Researcher: What surface does this minibinder cover on its target, an integration host factor-like helix-two turn-helix domain-containing protein?

Target sequence: MSLKPLTDSERTLAREKATAARTVRAELKSRLKSGDITVGEVINGHSSEEAIGRLRVLDLLKALPGVGEKRAAGIMDAVGIASTRRVRGLGIHQRRALVEHLRHHSANSRP

Starting binder sequence: MTRAERREVYAREIAFSRRAIRGQKREIREARRMIRELKRTGGPNARERIRKLRAAIREAKFLLRHFKDEFSDSIEQYRAA

In silico complex, binder last:
Amino acid sequence: MSLKPLTDSERTLAREKATAARTVRAELKSRLKSGDITVGEVINGHSSEEAIGRLRVLDLLKALPGVGEKRAAGIMDAVGIASTRRVRGLGIHQRRALVEHLRHHSANSRP
Amino acid sequence: MTRAERREVYAREIAFSRRAIRGQKREIREARRMIRELKRTGGPNARERIRKLRAAIREAKFLLRHFKDEFSDSIEQYRAA
Repeated sequence: MSLKPLTDSERTLAREKATAARTVRAELKSRLKSGDITVGEVINGHSSEEAIGRLRVLDLLKALPGVGEKRAAGIMDAVGIASTRRVRGLGIHQRRALVEHLRHHSANSRP
Repeated sequence: MTRAERREVYAREIAFSRRAIRGQKREIREARRMIRELKRTGGPNARERIRKLRAAIREAKFLLRHFKDEFSDSIEQYRAA
């Protein structure tokens, strides 16, 4: 009883915001998968953007080619990042460590 | 922004997200009820109307997930401010 329903105007704006965030995240994930952008570029250059800053680090890593749930969780554990951490919640040292970890595994991973 | 200003912003976002979550849950319940009634009675264009209600439920679930995520993030930001 204490909470009013959203007005039509509020609902319309919220739907637009949610849809825009979905589009931004989908484009980001596509660029990560194709290699058009790196994790480092995302977390250092785009973390202040609301849709990207709210994205879970786990979901960000899963967008990389060959990285599923288990591997993404393993990366986060190795770097010392909590499993629920959002992109904008990464500290400067965690950002540095994550980028370094991904570079080392990329450099050491040969077919 | 000052700490007090940041907290006020997140408090407003939390209140909005709570309203939004309740609204989406209500829309889903109402749409599900309407589908059950249409399945029971039939009537003209019942299949098409059920399809539209199912699409509305999918949209409401998308928005519900978004608002829940926004709610939890805003609480985290409020507490960190």

Modeller: Its two helices cover the target's N-terminal loop around Leu3 and Leu6, a helical face running from Glu10 to Arg25, and a basic patch formed by Arg54, Arg86 and Arg88. All structures and effects on binding here are computed, not measured. Each design is compared with the reference, the best design so far.

Researcher: Binder Glu27, in the first helix, forms a salt bridge with target Arg11. What does E27L do?

Modeller: Predicted binding is about the same, so the starting design remains the reference. Leucine only grazes Arg11, which suggests that the salt bridge adds little on balance.

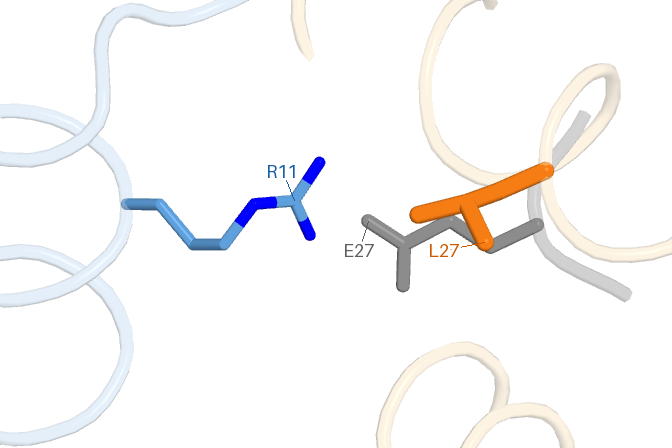
E27L beside target Arg11, with the old side chain gray, the new one orange and the target residue blue. Here and below, any dashes link polar atoms that lie close in one sampled model; the description keeps to bonds found in a majority of the models.

Researcher: And E27Y, which replaces that same partner of Arg11 with an aromatic ring?

Modeller: It is predicted to be tolerated, without a gain, and Glu27 stays. Tyrosine finds no lasting contact with the target, so again the bridge appears dispensable.

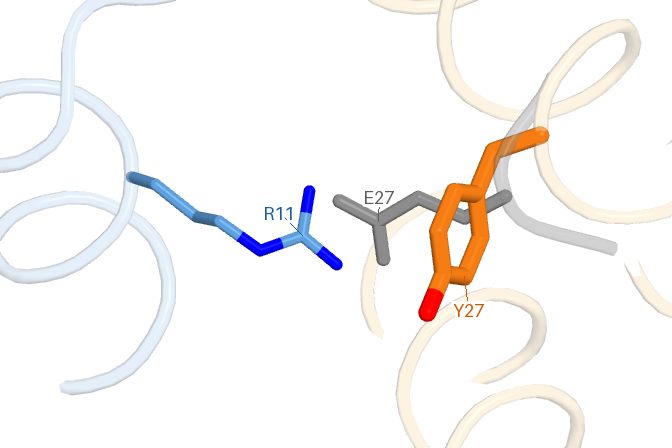
E27Y with target Arg11.

Researcher: Binder Arg65, in the second helix, has no consistent contact with the target. How does R65P fare?

Modeller: This design is predicted to bind more tightly and becomes the reference. Proline makes no consistent contact either, and binder Arg19 loses its packing against target Leu3. The contacts do not explain the gain, and proline usually disrupts helices.

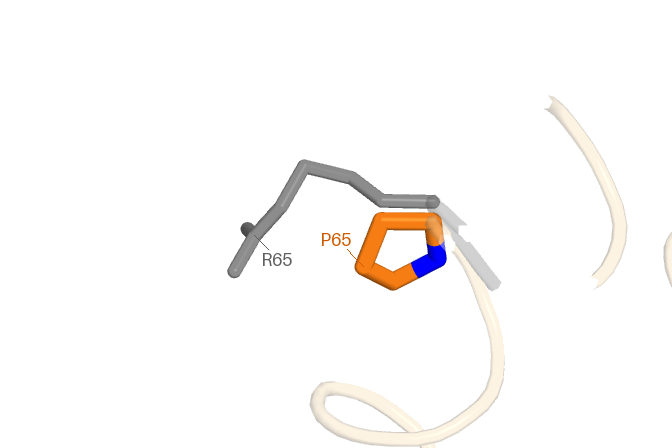
R65P, with no target residue near enough to be drawn.

Researcher: Binder Ala20, in the first helix, rests against target Leu6. What happens with A20T?

Modeller: Predicted binding is much weaker, so alanine stays. Threonine still meets Leu6, but binder Phe16 loses contact with target Leu6 and Glu10, and binder Arg19 loses its hydrogen bond to the backbone of target Lys4. The larger, branched side chain probably crowds a close fit against the loop.

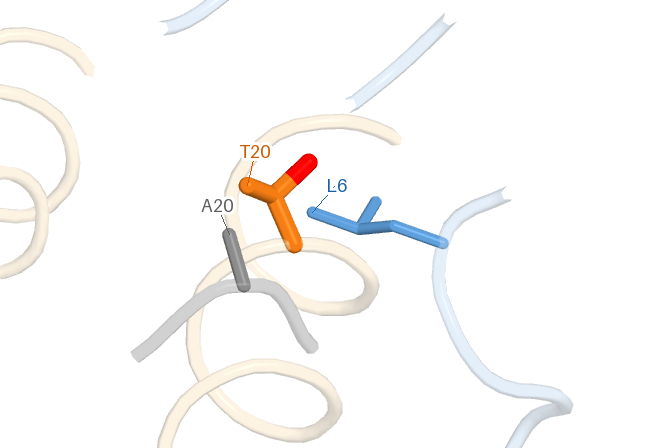
A20T next to target Leu6.

Researcher: Binder Glu70, in the second helix, pairs with target Lys17 and Arg54, lying against the latter and near the like-charged Glu50. What about E70D?

Modeller: The calculation disfavors it, and it is dropped. Aspartate keeps the bridge to Arg54 but not to Lys17. Binder Asp69 gains a bridge to Arg54, while binder Asp73 and Gln77 lose packing against target Arg86 and Arg88, respectively. Since the charge is unchanged, glutamate's extra reach likely matters.

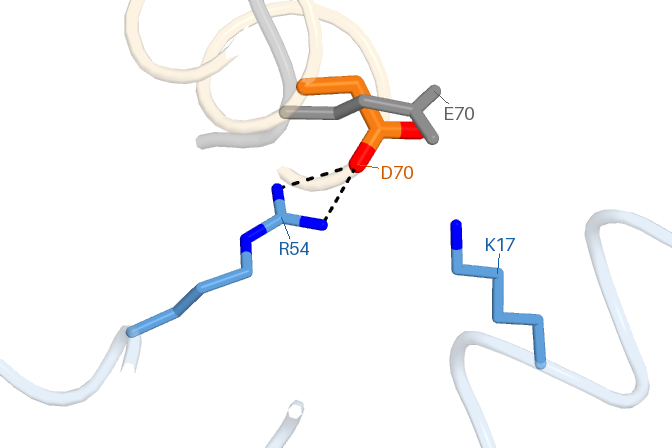
E70D with target Lys17 and Arg54.

Researcher: Binder Arg19, in the first helix, lies against target Lys4, hydrogen bonds to the backbone of Lys4 and Pro5, and pairs with Glu10. What follows from R19M?

Modeller: Predicted binding hardly changes, and the reference stands. Methionine only brushes target Leu3, Lys4 and Leu6, while binder Arg26 settles against Leu3. That new contact may offset the lost polar ones.

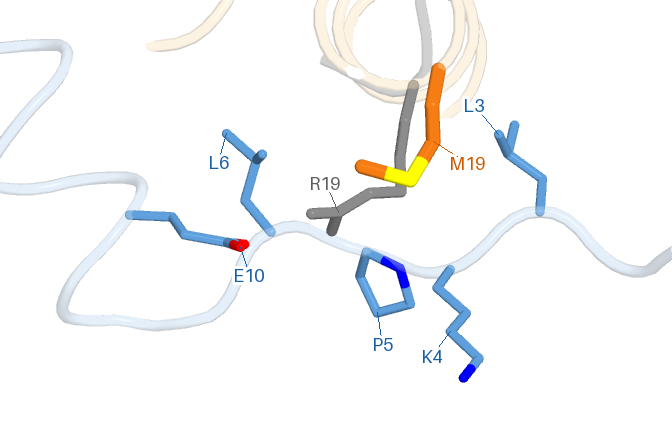
R19M among target Leu3, Lys4, Pro5, Leu6 and Glu10.

Researcher: On the same helix, binder Gln24 hydrogen bonds to target Arg11. How does Q24I compare?

Modeller: It is predicted to bind about as well and is not carried forward. Isoleucine trades that bond for a light touch on target Leu6. Binder Arg19 loses its bond to target Lys4, and binder Asp73 its bridge to target Arg86, apparently at little net cost.

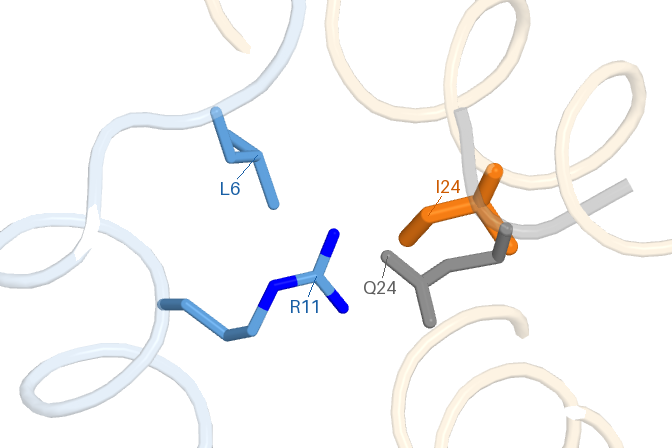
Q24I with target Leu6 and Arg11.

Researcher: What if Q24D puts an acid in place of that hydrogen bond partner of Arg11?

Modeller: The calculation is essentially indifferent, so Gln24 stays. Aspartate forms a salt bridge with Arg11, while binder Gln77 loses contact with target Arg88. Pairing a charge with Arg11 again seems to offer little, perhaps because water competes well there.

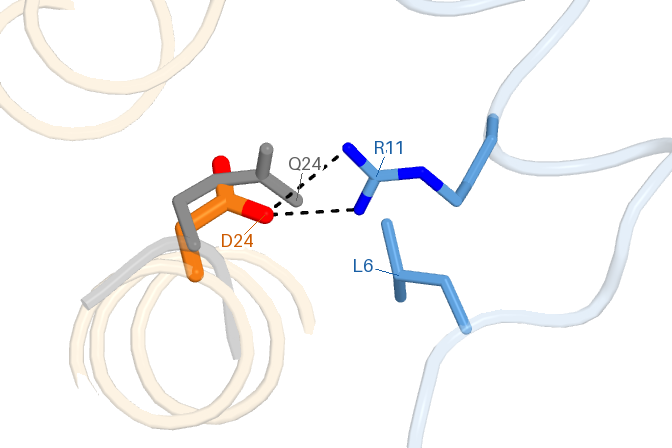
Q24D with target Leu6 and Arg11.

Researcher: Binder Glu27 still bridges to target Arg11. What does E27L do in the reference that carries Pro65?

Modeller: Here predicted binding is stronger, and this design becomes the reference. Leucine now nestles against target Leu3 and Pro5. Binder Met34 also reaches Leu3 and binder Glu59 lies against Arg11, although binder Arg19 loses its bond to target Lys4. Covering the nonpolar loop probably supplies the gain. The same change was neutral with Arg65, so Pro65 may alter how the binder sits.

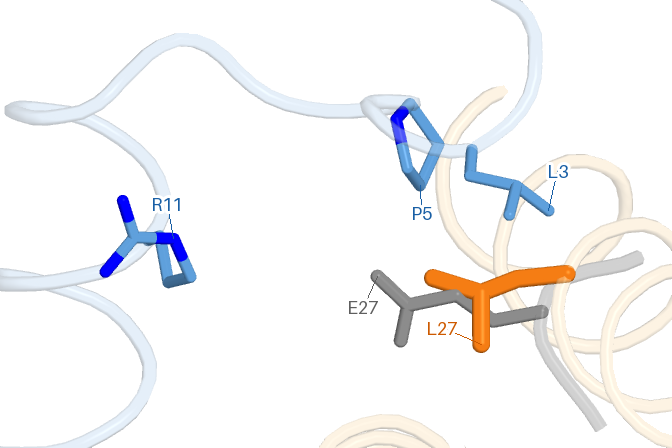
E27L with target Leu3, Pro5 and Arg11.

Researcher: Besides touching Arg11, binder Glu59 in the second helix forms a salt bridge with target Arg15. What is the effect of E59K?

Modeller: The design is predicted to bind far more weakly and is set aside. No reliable bound arrangement emerges, so the lysine's contacts are unknown. Repulsion from those arginines is a plausible cause.

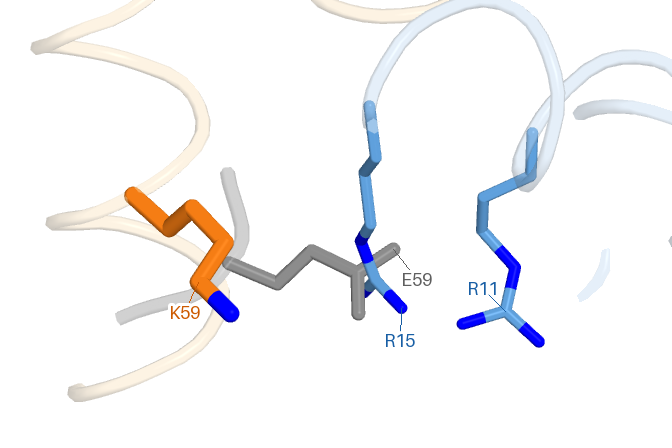
E59K with target Arg11 and Arg15.

Researcher: Further along that helix, binder His66 sits against target Lys17 and Ala18. What about H66F?

Modeller: It is predicted to be tolerated, with no clear benefit, and histidine stays. Phenylalanine covers the same residues, suggesting that a flat ring matters more here than histidine's polar atoms.

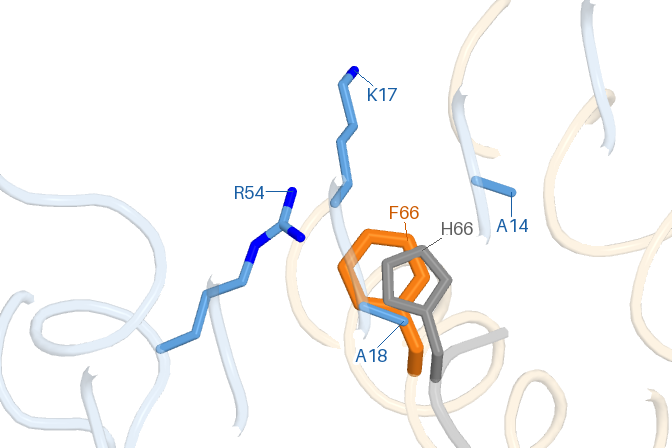
H66F with target Ala14, Lys17, Ala18 and Arg54.

Researcher: Binder Asp73, also in the second helix, forms salt bridges with target Arg54, Arg86 and Arg88, and lies against Arg54 and Arg86. How does D73W fare?

Modeller: The change is predicted to be advantageous and joins the reference. Tryptophan lies against each of those arginines. Binder His66 gains contact with target Ala14, binder Ser72 hydrogen bonds to target Arg56, and binder Asp69 exchanges target Arg25 for Arg54. Binder Glu70 is also no longer near target Glu50. A broad aromatic ring can engage arginines through packing and cation–π attraction, which, with these shifts, may outweigh the lost bridges.

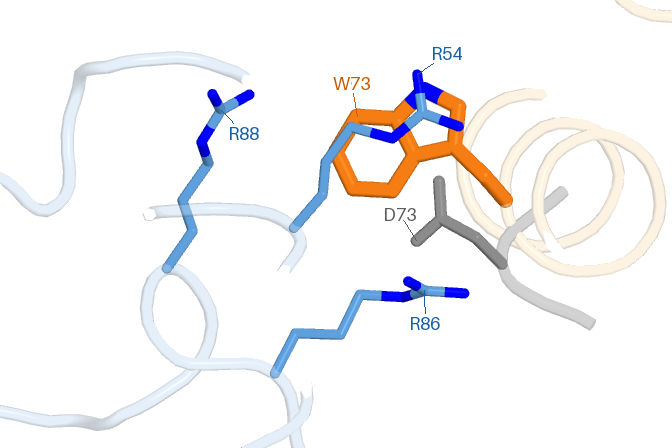
D73W with target Arg54, Arg86 and Arg88.

Researcher: Binder Phe67, in the second helix, contacts target Leu6 and Ala14. What does F67R do?

Modeller: Predicted binding is far weaker, so phenylalanine is kept. The binder cannot be placed with any certainty. Arginine probably removes hydrophobic packing and puts a charge against a nonpolar patch.

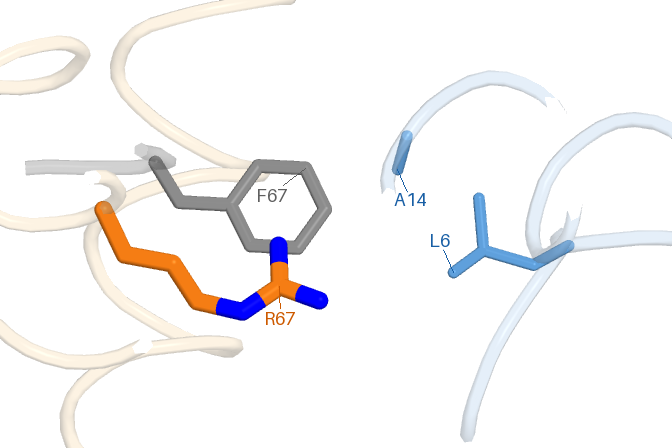
F67R with target Leu6 and Ala14.

Researcher: With Trp73 in place, binder Glu59 still pairs with target Arg15. How does E59K behave in this setting?

Modeller: It is again strongly disfavored by the calculation, and Glu59 stays. The bound position is once more uncertain. Getting this result in both backgrounds supports the inference that a positive charge is unwelcome opposite Arg15.

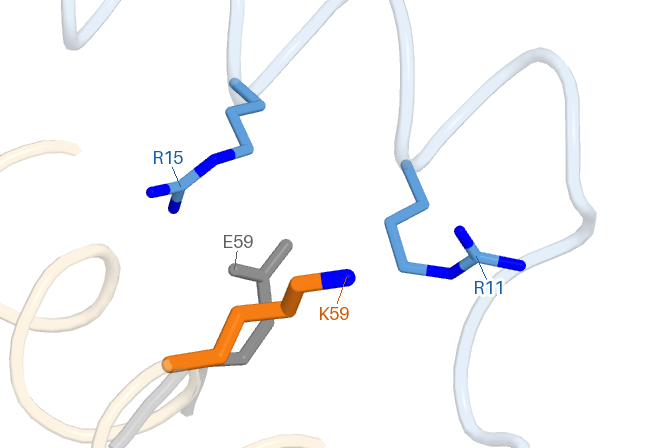
E59K, laid onto the reference's pose, with target Arg11 and Arg15.

Researcher: Binder Arg26, in the first helix, just skims target Ser2. What happens with R26T?

Modeller: The design is predicted to bind about equally well, leaving the reference as it is. Threonine has no persistent target contact, so this position seems peripheral.

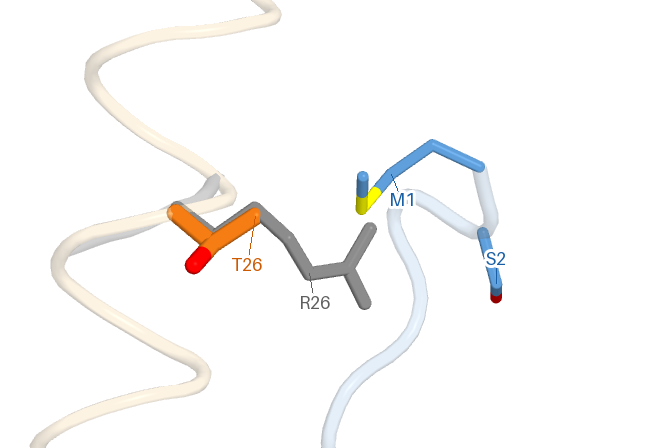
R26T with target Met1 and Ser2.

Researcher: Binder His66 now touches target Ala14 as well as Lys17 and Ala18. What does H66F give here?

Modeller: Predicted binding is much the same, and the change is not kept. Phenylalanine preserves those contacts, so either ring appears to suit this face of the target helix.

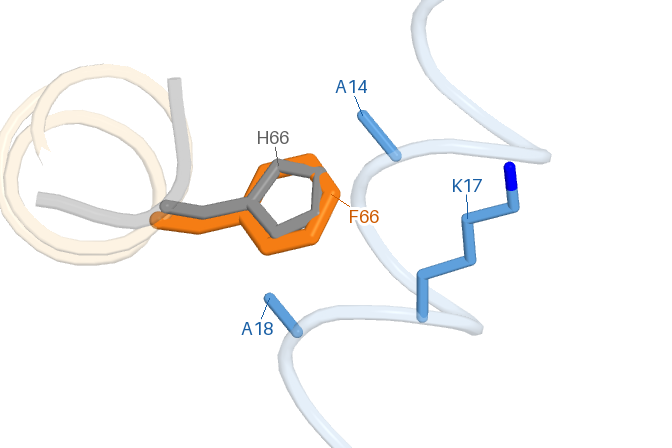
H66F with target Ala14, Lys17 and Ala18.

Researcher: Binder Asp69, in the second helix, bridges to target Arg54 and Arg86. What about D69W?

Modeller: This design is predicted to bind much worse, and aspartate stays. Tryptophan contacts target Arg25, Arg54 and Leu55, but that packing apparently cannot replace the salt bridges. Although positions 69 and 73 face the same basic patch, they seem to need different chemistry.

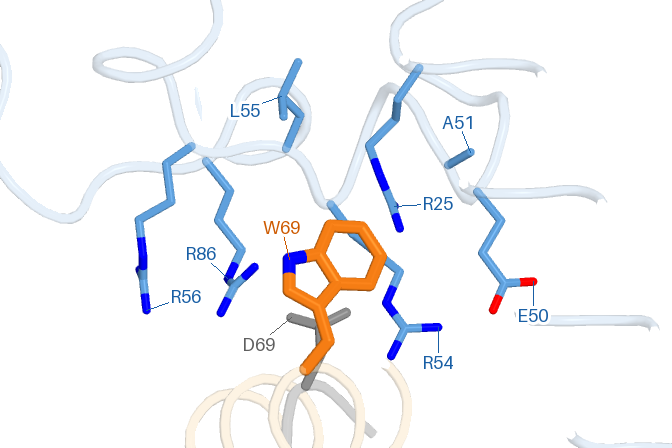
D69W with nearby target residues, including Arg25, Arg54, Leu55 and Arg86.

Researcher: Toward the end of that helix, binder Glu76 pairs with target Arg86. How does E76R compare?

Modeller: It is predicted to bind more weakly and is not kept. The new arginine finds no stable partner on the target. Replacing an attractive charge with a repulsive one near Arg86 is the likely cost.

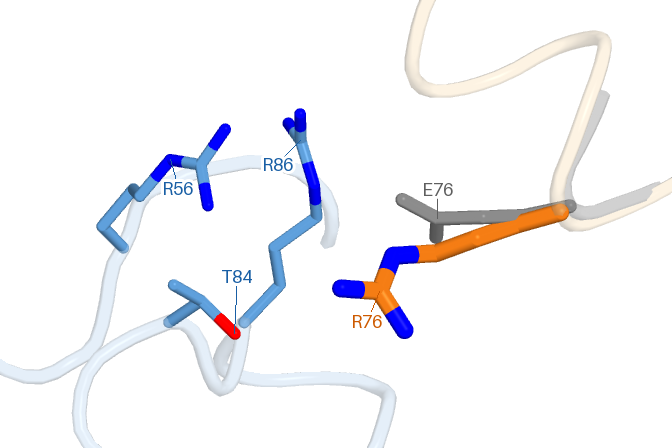
E76R with target Arg56, Thr84 and Arg86.

Researcher: Which design ranks highest overall?

Modeller: R65P+E27L+D73W, which is predicted to bind far more tightly than the start and has a confidently modelled interface.

Its sequence is: MTRAERREVYAREIAFSRRAIRGQKRLIREARRMIRELKRTGGPNARERIRKLRAAIREAKFLLPHFKDEFSWSIEQYRAA

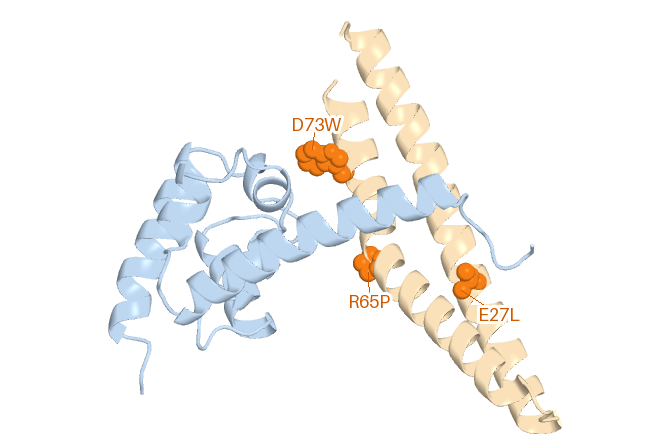
The whole final complex, with the target pale blue, the binder pale orange and the side chains changed by R65P+E27L+D73W as orange spheres.

Researcher: What does this target want from a binder?

Modeller: At the target's N-terminal loop, the predictions favor a close nonpolar fit: binder Leu27 against target Leu3 and Pro5, a small Ala20 against Leu6, and Phe67 spanning Leu6 and Ala14. Leu27 helps only in the design carrying Pro65, whose own benefit is unexplained. Along the target helix, they favor binder Glu59 opposite Arg15 and accept histidine or phenylalanine at position 66. Binder Phe16, Phe62 and Leu63 add packing, though no design varies them.

At the target's arginine patch, the predictions favor binder Trp73 flanked by the acids Asp69, Glu70 and Glu76. Binder positions 19, 24 and 26 tolerate the changes tried. What they disfavor in the binder is branched bulk at 20, a shorter acid at 70, tryptophan in place of the acid at 69, and positive charge at 59, 67 or 76.